The target is a GNAT family N-acetyltransferase from Actinomycetes.

Target sequence: MEPVEINAGTWYLRALRADDRVDDRPALADLGEHRADYVSALAAQWDSDALYSWAVCEPTTGELLAEVTLDPATRTVTTRARPGHEQAGQTGADAVQRFAAAMLG

Starting nanobody binder, numbered sequentially along the chain: QVQLVETGGGLVQAGGSLRLSCATSGFTVSKYIMGWYRQAPGKERELVASISKKGNTFYADSVKGRFTISRDNAKNTISLEMNSLKPDDTAVYYCNILRSRELRRSNWGQGTQVTVSS

All structures here, and every judgement that binding rises, falls or holds steady, are computed rather than measured.

## Round 1: position 50

Problem: Is the S50Y variant predicted to bind less or more avidly than the working design, initially the starting nanobody?

Solution: Far less avidly, so it is dropped. Ser50, in the binder's CDR2 loop, rests against the target's helical Met103. Tyrosine yields no reliable model of the complex, perhaps because its ring needs too much room.

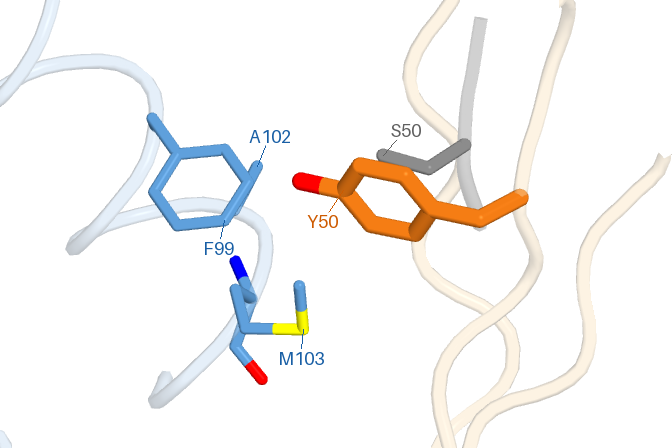
S50Y near target Phe99, Ala102 and Met103, with the old side chain gray, the new one orange and target residues blue. Each close-up shows one of several predicted models, with close polar atoms joined by dashes; a bond that most other predictions lack is treated as absent in the text.

## Round 2: position 102

Problem: Is the E102G variant predicted to bind more tightly than the working design?

Solution: No, it binds more weakly and is discarded. Neither glutamate nor glycine at this CDR3 position steadily touches the target. Elsewhere, binder Phe58 gains contact with target Met103, but binder Glu44 leaves target Glu5, and binder Leu47 loses both its backbone hydrogen bond to Glu5 and its contact with target Phe99. Glycine's flexibility may unsettle the fit indirectly.

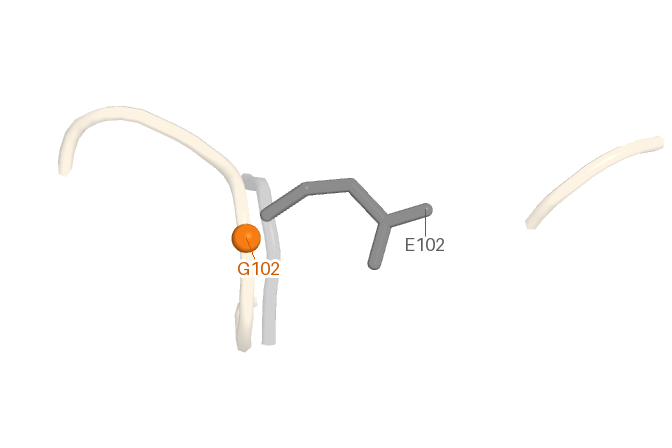
E102G, with no target residue close enough to draw.

## Round 3: position 50

Problem: Would S50N change predicted binding relative to the working design?

Solution: Yes, it becomes far weaker, so serine stays. The serine's contact with target Met103 gives way to an uncertain binding arrangement. Asparagine is also polar but somewhat larger, suggesting that even modest growth is unwelcome.

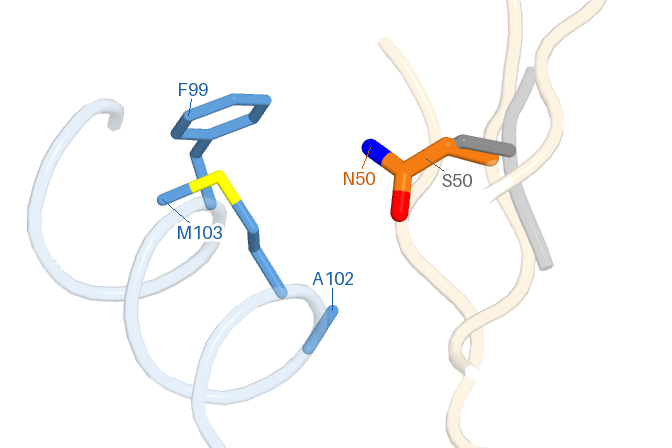
S50N beside target Phe99, Ala102 and Met103.

## Round 4: position 98

Problem: Should L98Y make modelled binding less or more avid?

Solution: Much less avid, and it is set aside. Leu98 in CDR3 lies against the target's hydrophobic Phe99 and Met103. The variant cannot be placed with confidence; a rigid ring with a polar tip probably suits this patch poorly.

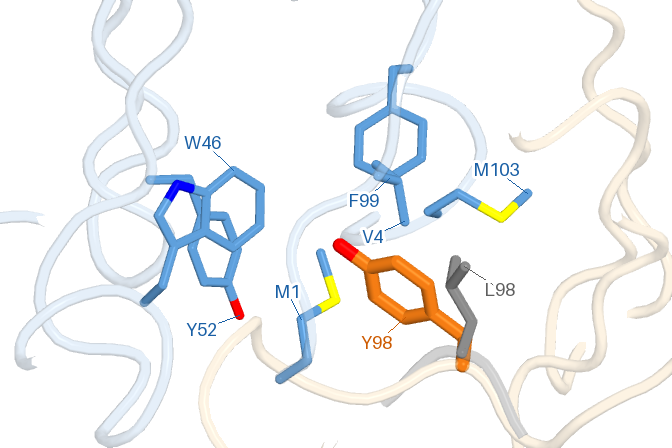
L98Y laid onto the earlier pose, near target Val4, Tyr52, Phe99 and Met103.

## Round 5: position 101

Problem: Is the R101Y variant expected to bind more tightly than the working design?

Solution: No, far more weakly, so arginine remains. Arg101 in CDR3 forms a salt bridge with target Asp49. Neutral tyrosine cannot supply that charge pairing, which may be why no dependable complex emerges.

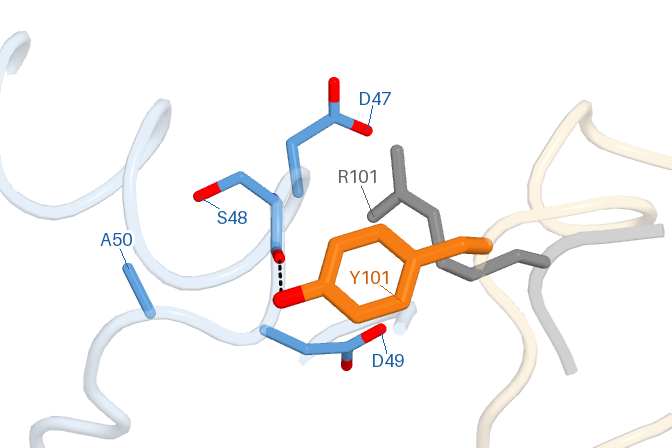
R101Y beside target Asp47, Ser48, Asp49 and Ala50.

## Round 6: position 52

Problem: Would S52L alter computed binding?

Solution: Yes, it weakens greatly, and the substitution is rejected. Ser52 in CDR2 touches target Met103, whereas the leucine variant has no trustworthy placement. Leucine suits methionine chemically, so its bulk is the likelier obstacle.

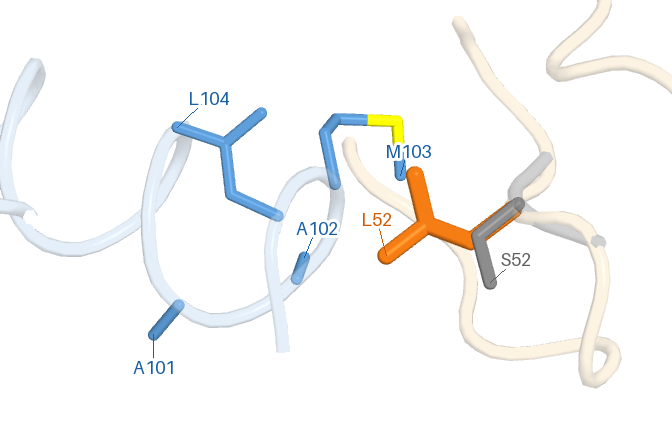
S52L laid onto the earlier pose, near target Ala101, Ala102, Met103 and Leu104.

## Round 7: position 56

Problem: Is the N56G variant predicted to bind less or more avidly?

Solution: Less avidly, so asparagine stays. Asn56 in CDR2 leans on target Ala102. Glycine removes that side chain and may loosen the loop, and how the variant docks is unclear.

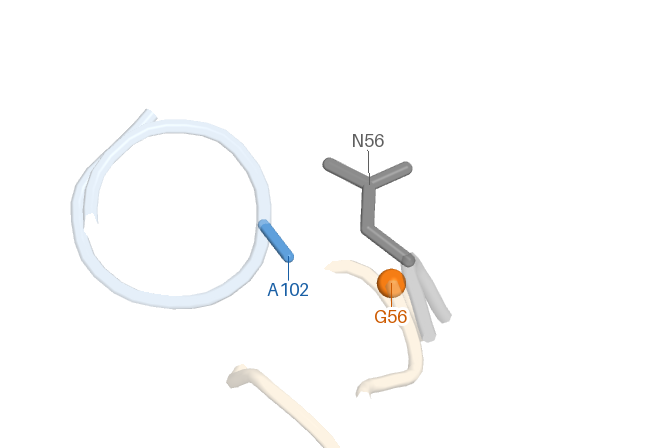
N56G next to target Ala102.

## Round 8: position 50

Problem: Does S50R tighten predicted binding?

Solution: No, binding is far weaker, and the working design stands. No reliable arrangement replaces the one with Ser50 against target Met103. Aromatic, amide and charged replacements all fare badly here, pointing to their shared feature: each is larger than serine.

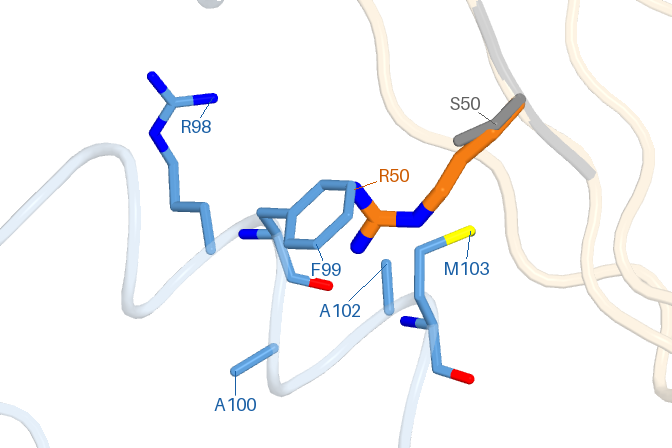
S50R laid onto the earlier pose, near target Arg98, Phe99, Ala102 and Met103.

## Round 9: position 58

Problem: Would F58Q make any difference to modelled binding?

Solution: Yes, it is much weaker, so phenylalanine is kept. Phe58 in CDR2 nestles against target Ile6, Arg98 and Phe99, spanning a strand and a helix. Polar glutamine probably cannot replace that broad nonpolar surface, and its complex is poorly defined.

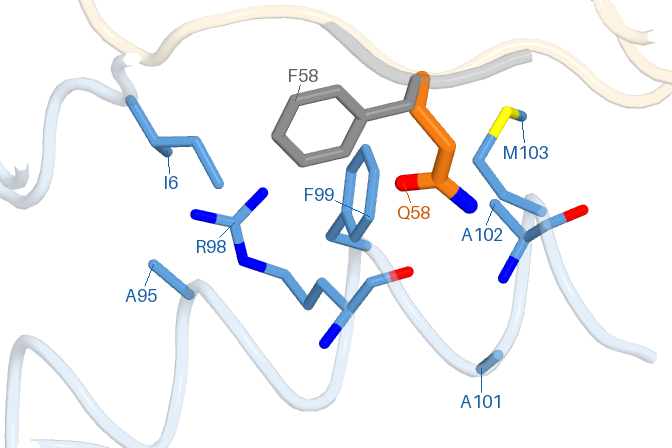
F58Q laid onto the earlier pose, near target Ile6, Ala95, Arg98 and Phe99.

## Round 10: position 58

Problem: Is the F58E variant expected to bind less or more avidly?

Solution: Far less avidly, and it is dropped. Glutamate could in principle pair with target Arg98, yet no convincing complex forms. As with glutamine, losing the ring's packing against target Ile6, Arg98 and Phe99 seems the likely cost.

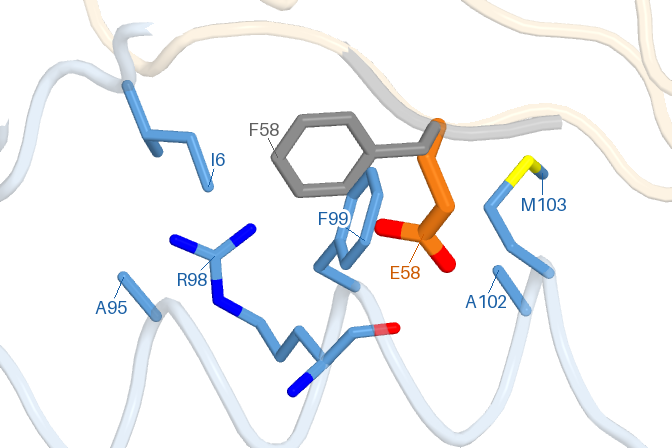
F58E laid onto the earlier pose, near target Ile6, Ala95, Arg98 and Phe99.

## Round 11: position 33

Problem: Is the I33Q variant predicted to bind more tightly?

Solution: No, it binds more weakly and is discarded. Ile33 in CDR1 makes a hydrophobic contact with target Met103. Glutamine leaves the docking uncertain, plausibly because an amide is a poorer partner for methionine.

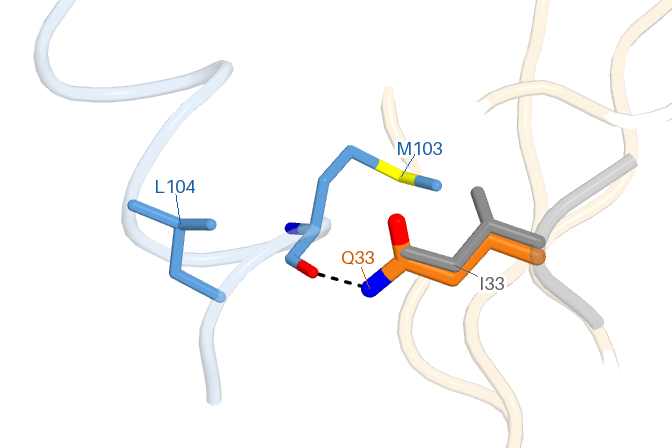
I33Q beside target Met103 and Leu104.

## Round 12: position 33

Problem: Would I33F shift computed binding?

Solution: Yes, it becomes far weaker, and the substitution is set aside. Isoleucine's contact with target Met103 gives way to an unreliable model. Phenylalanine is also hydrophobic, so its size or flat shape is probably responsible.

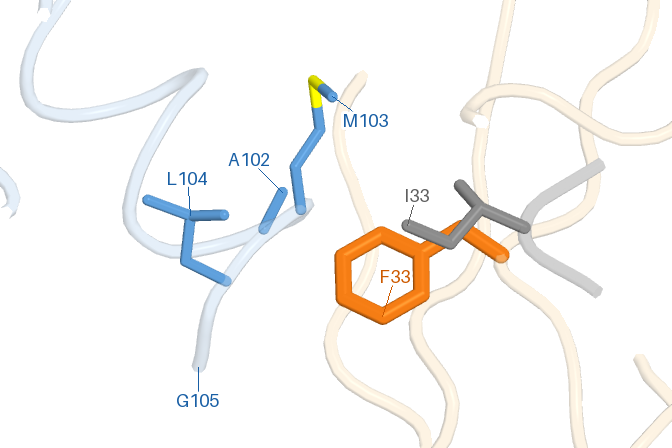
I33F near target Ala102, Met103, Leu104 and Gly105.

## Round 13: position 33

Problem: Is the I33L variant predicted to bind less or more avidly?

Solution: Far more avidly, and it becomes the working design. Leucine touches target Met103 just as isoleucine does. Binder Tyr37, in the framework, gains contact with target Val4, while binder Leu98 loses Met103. These shifts alone do not explain so large a gain. Leucine keeps isoleucine's size and hydrophobicity but branches farther from the backbone, which may let the surfaces settle together better.

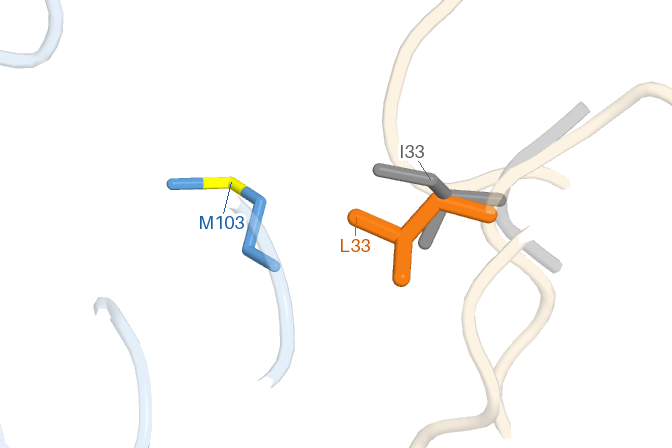
I33L against target Met103.

## Round 14: position 98

Problem: Is the L98M variant predicted to bind more tightly than the working design, which now carries Leu33?

Solution: Yes, more tightly, and L98M joins the working design. Both side chains rest on target Phe99, so no new contact accounts for the gain. Flexible, nonpolar methionine may mould to that ring in a way that branched leucine and rigid tyrosine cannot.

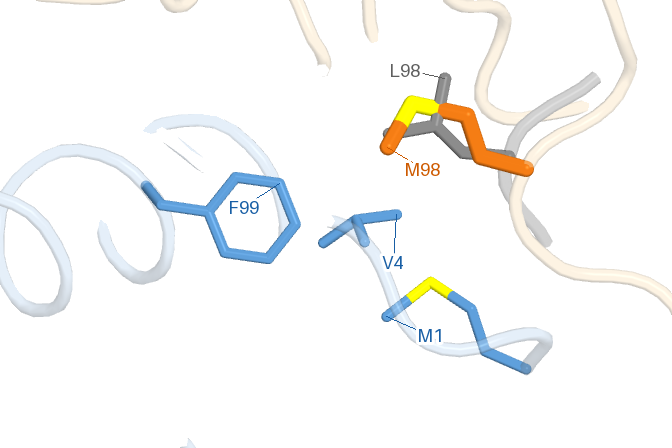
L98M near target Met1, Val4 and Phe99.

## Round 15: position 56

Problem: Would N56R change modelled binding relative to the working design, now carrying Leu33 and Met98?

Solution: Yes, it is far weaker, so asparagine remains. Asn56 touches target Ala102, while the arginine variant has no dependable placement. Since glycine also does worse, this spot appears to prefer a modest, uncharged side chain.

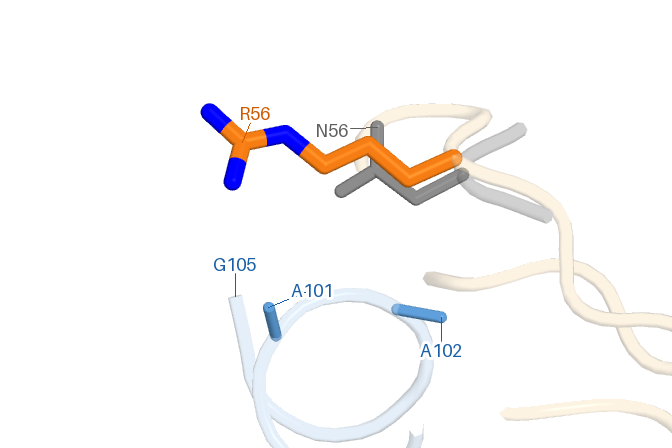
N56R near target Ala101, Ala102 and Gly105.

## Round 16: position 99

Problem: Is the R99M variant expected to bind less or more avidly?

Solution: Far less avidly, so it is rejected. In the working design, Arg99 in CDR3 touches target Met1 and Asp49, forms a salt bridge with Asp49 and hydrogen-bonds to target Tyr52. Methionine instead meets target Val4, Phe99 and Met103, with the binder docked differently. Arginine's polar contacts probably help fix the orientation, and the new hydrophobic ones do not seem to compensate.

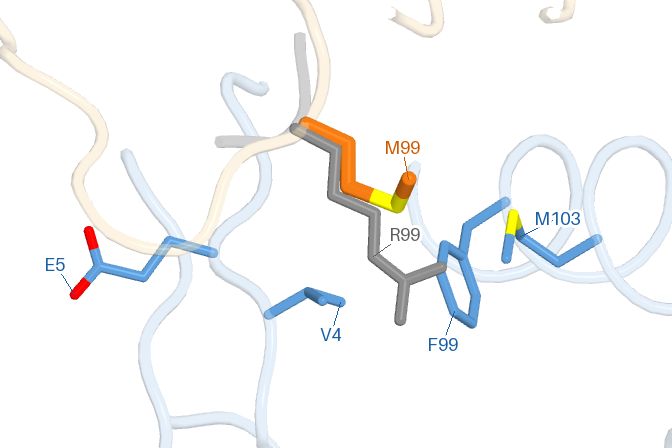
R99M, with the old binder laid onto the new pose, near target Val4, Glu5, Phe99 and Met103.

## The resulting design

The best design carries I33L and L98M. It is predicted to bind far better than the starting nanobody, through a confidently modelled interface.

Final sequence: QVQLVETGGGLVQAGGSLRLSCATSGFTVSKYLMGWYRQAPGKERELVASISKKGNTFYADSVKGRFTISRDNAKNTISLEMNSLKPDDTAVYYCNIMRSRELRRSNWGQGTQVTVSS

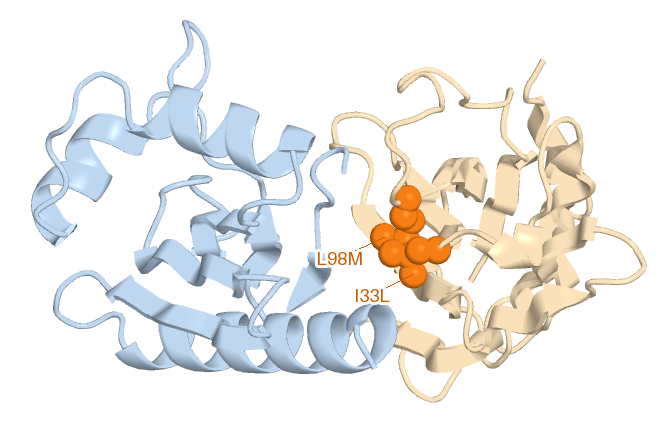
The whole final complex, with the target pale blue, the binder pale orange and the I33L and L98M side chains as orange spheres.

## What this target wants

The predictions favor closely fitted hydrophobic side chains along the target helix bearing Phe99 and Met103: binder Leu33 against Met103, flexible Met98 against Phe99, and aromatic Phe58 across Ile6, Arg98 and Phe99. They also favor small serines at binder positions 50 and 52, and asparagine at 56 beside target Ala102.

Around this core, the models prefer binder Arg99 paired with target Asp49 and Tyr52. Binder Arg101 and Glu102 also appear worth keeping, although neither makes steady contact in the final model. Untested positions add further links, including binder Leu47's backbone hydrogen bond to target Glu5 and binder Asp61's salt bridge to target Arg98.

The predictions argue against enlarging binder positions 50 and 52, placing aromatic rings at 33 or 98, introducing polar side chains at 33 or 58, using glycine at 56 or 102 or arginine at 56, and removing the positive charge at 99 or 101.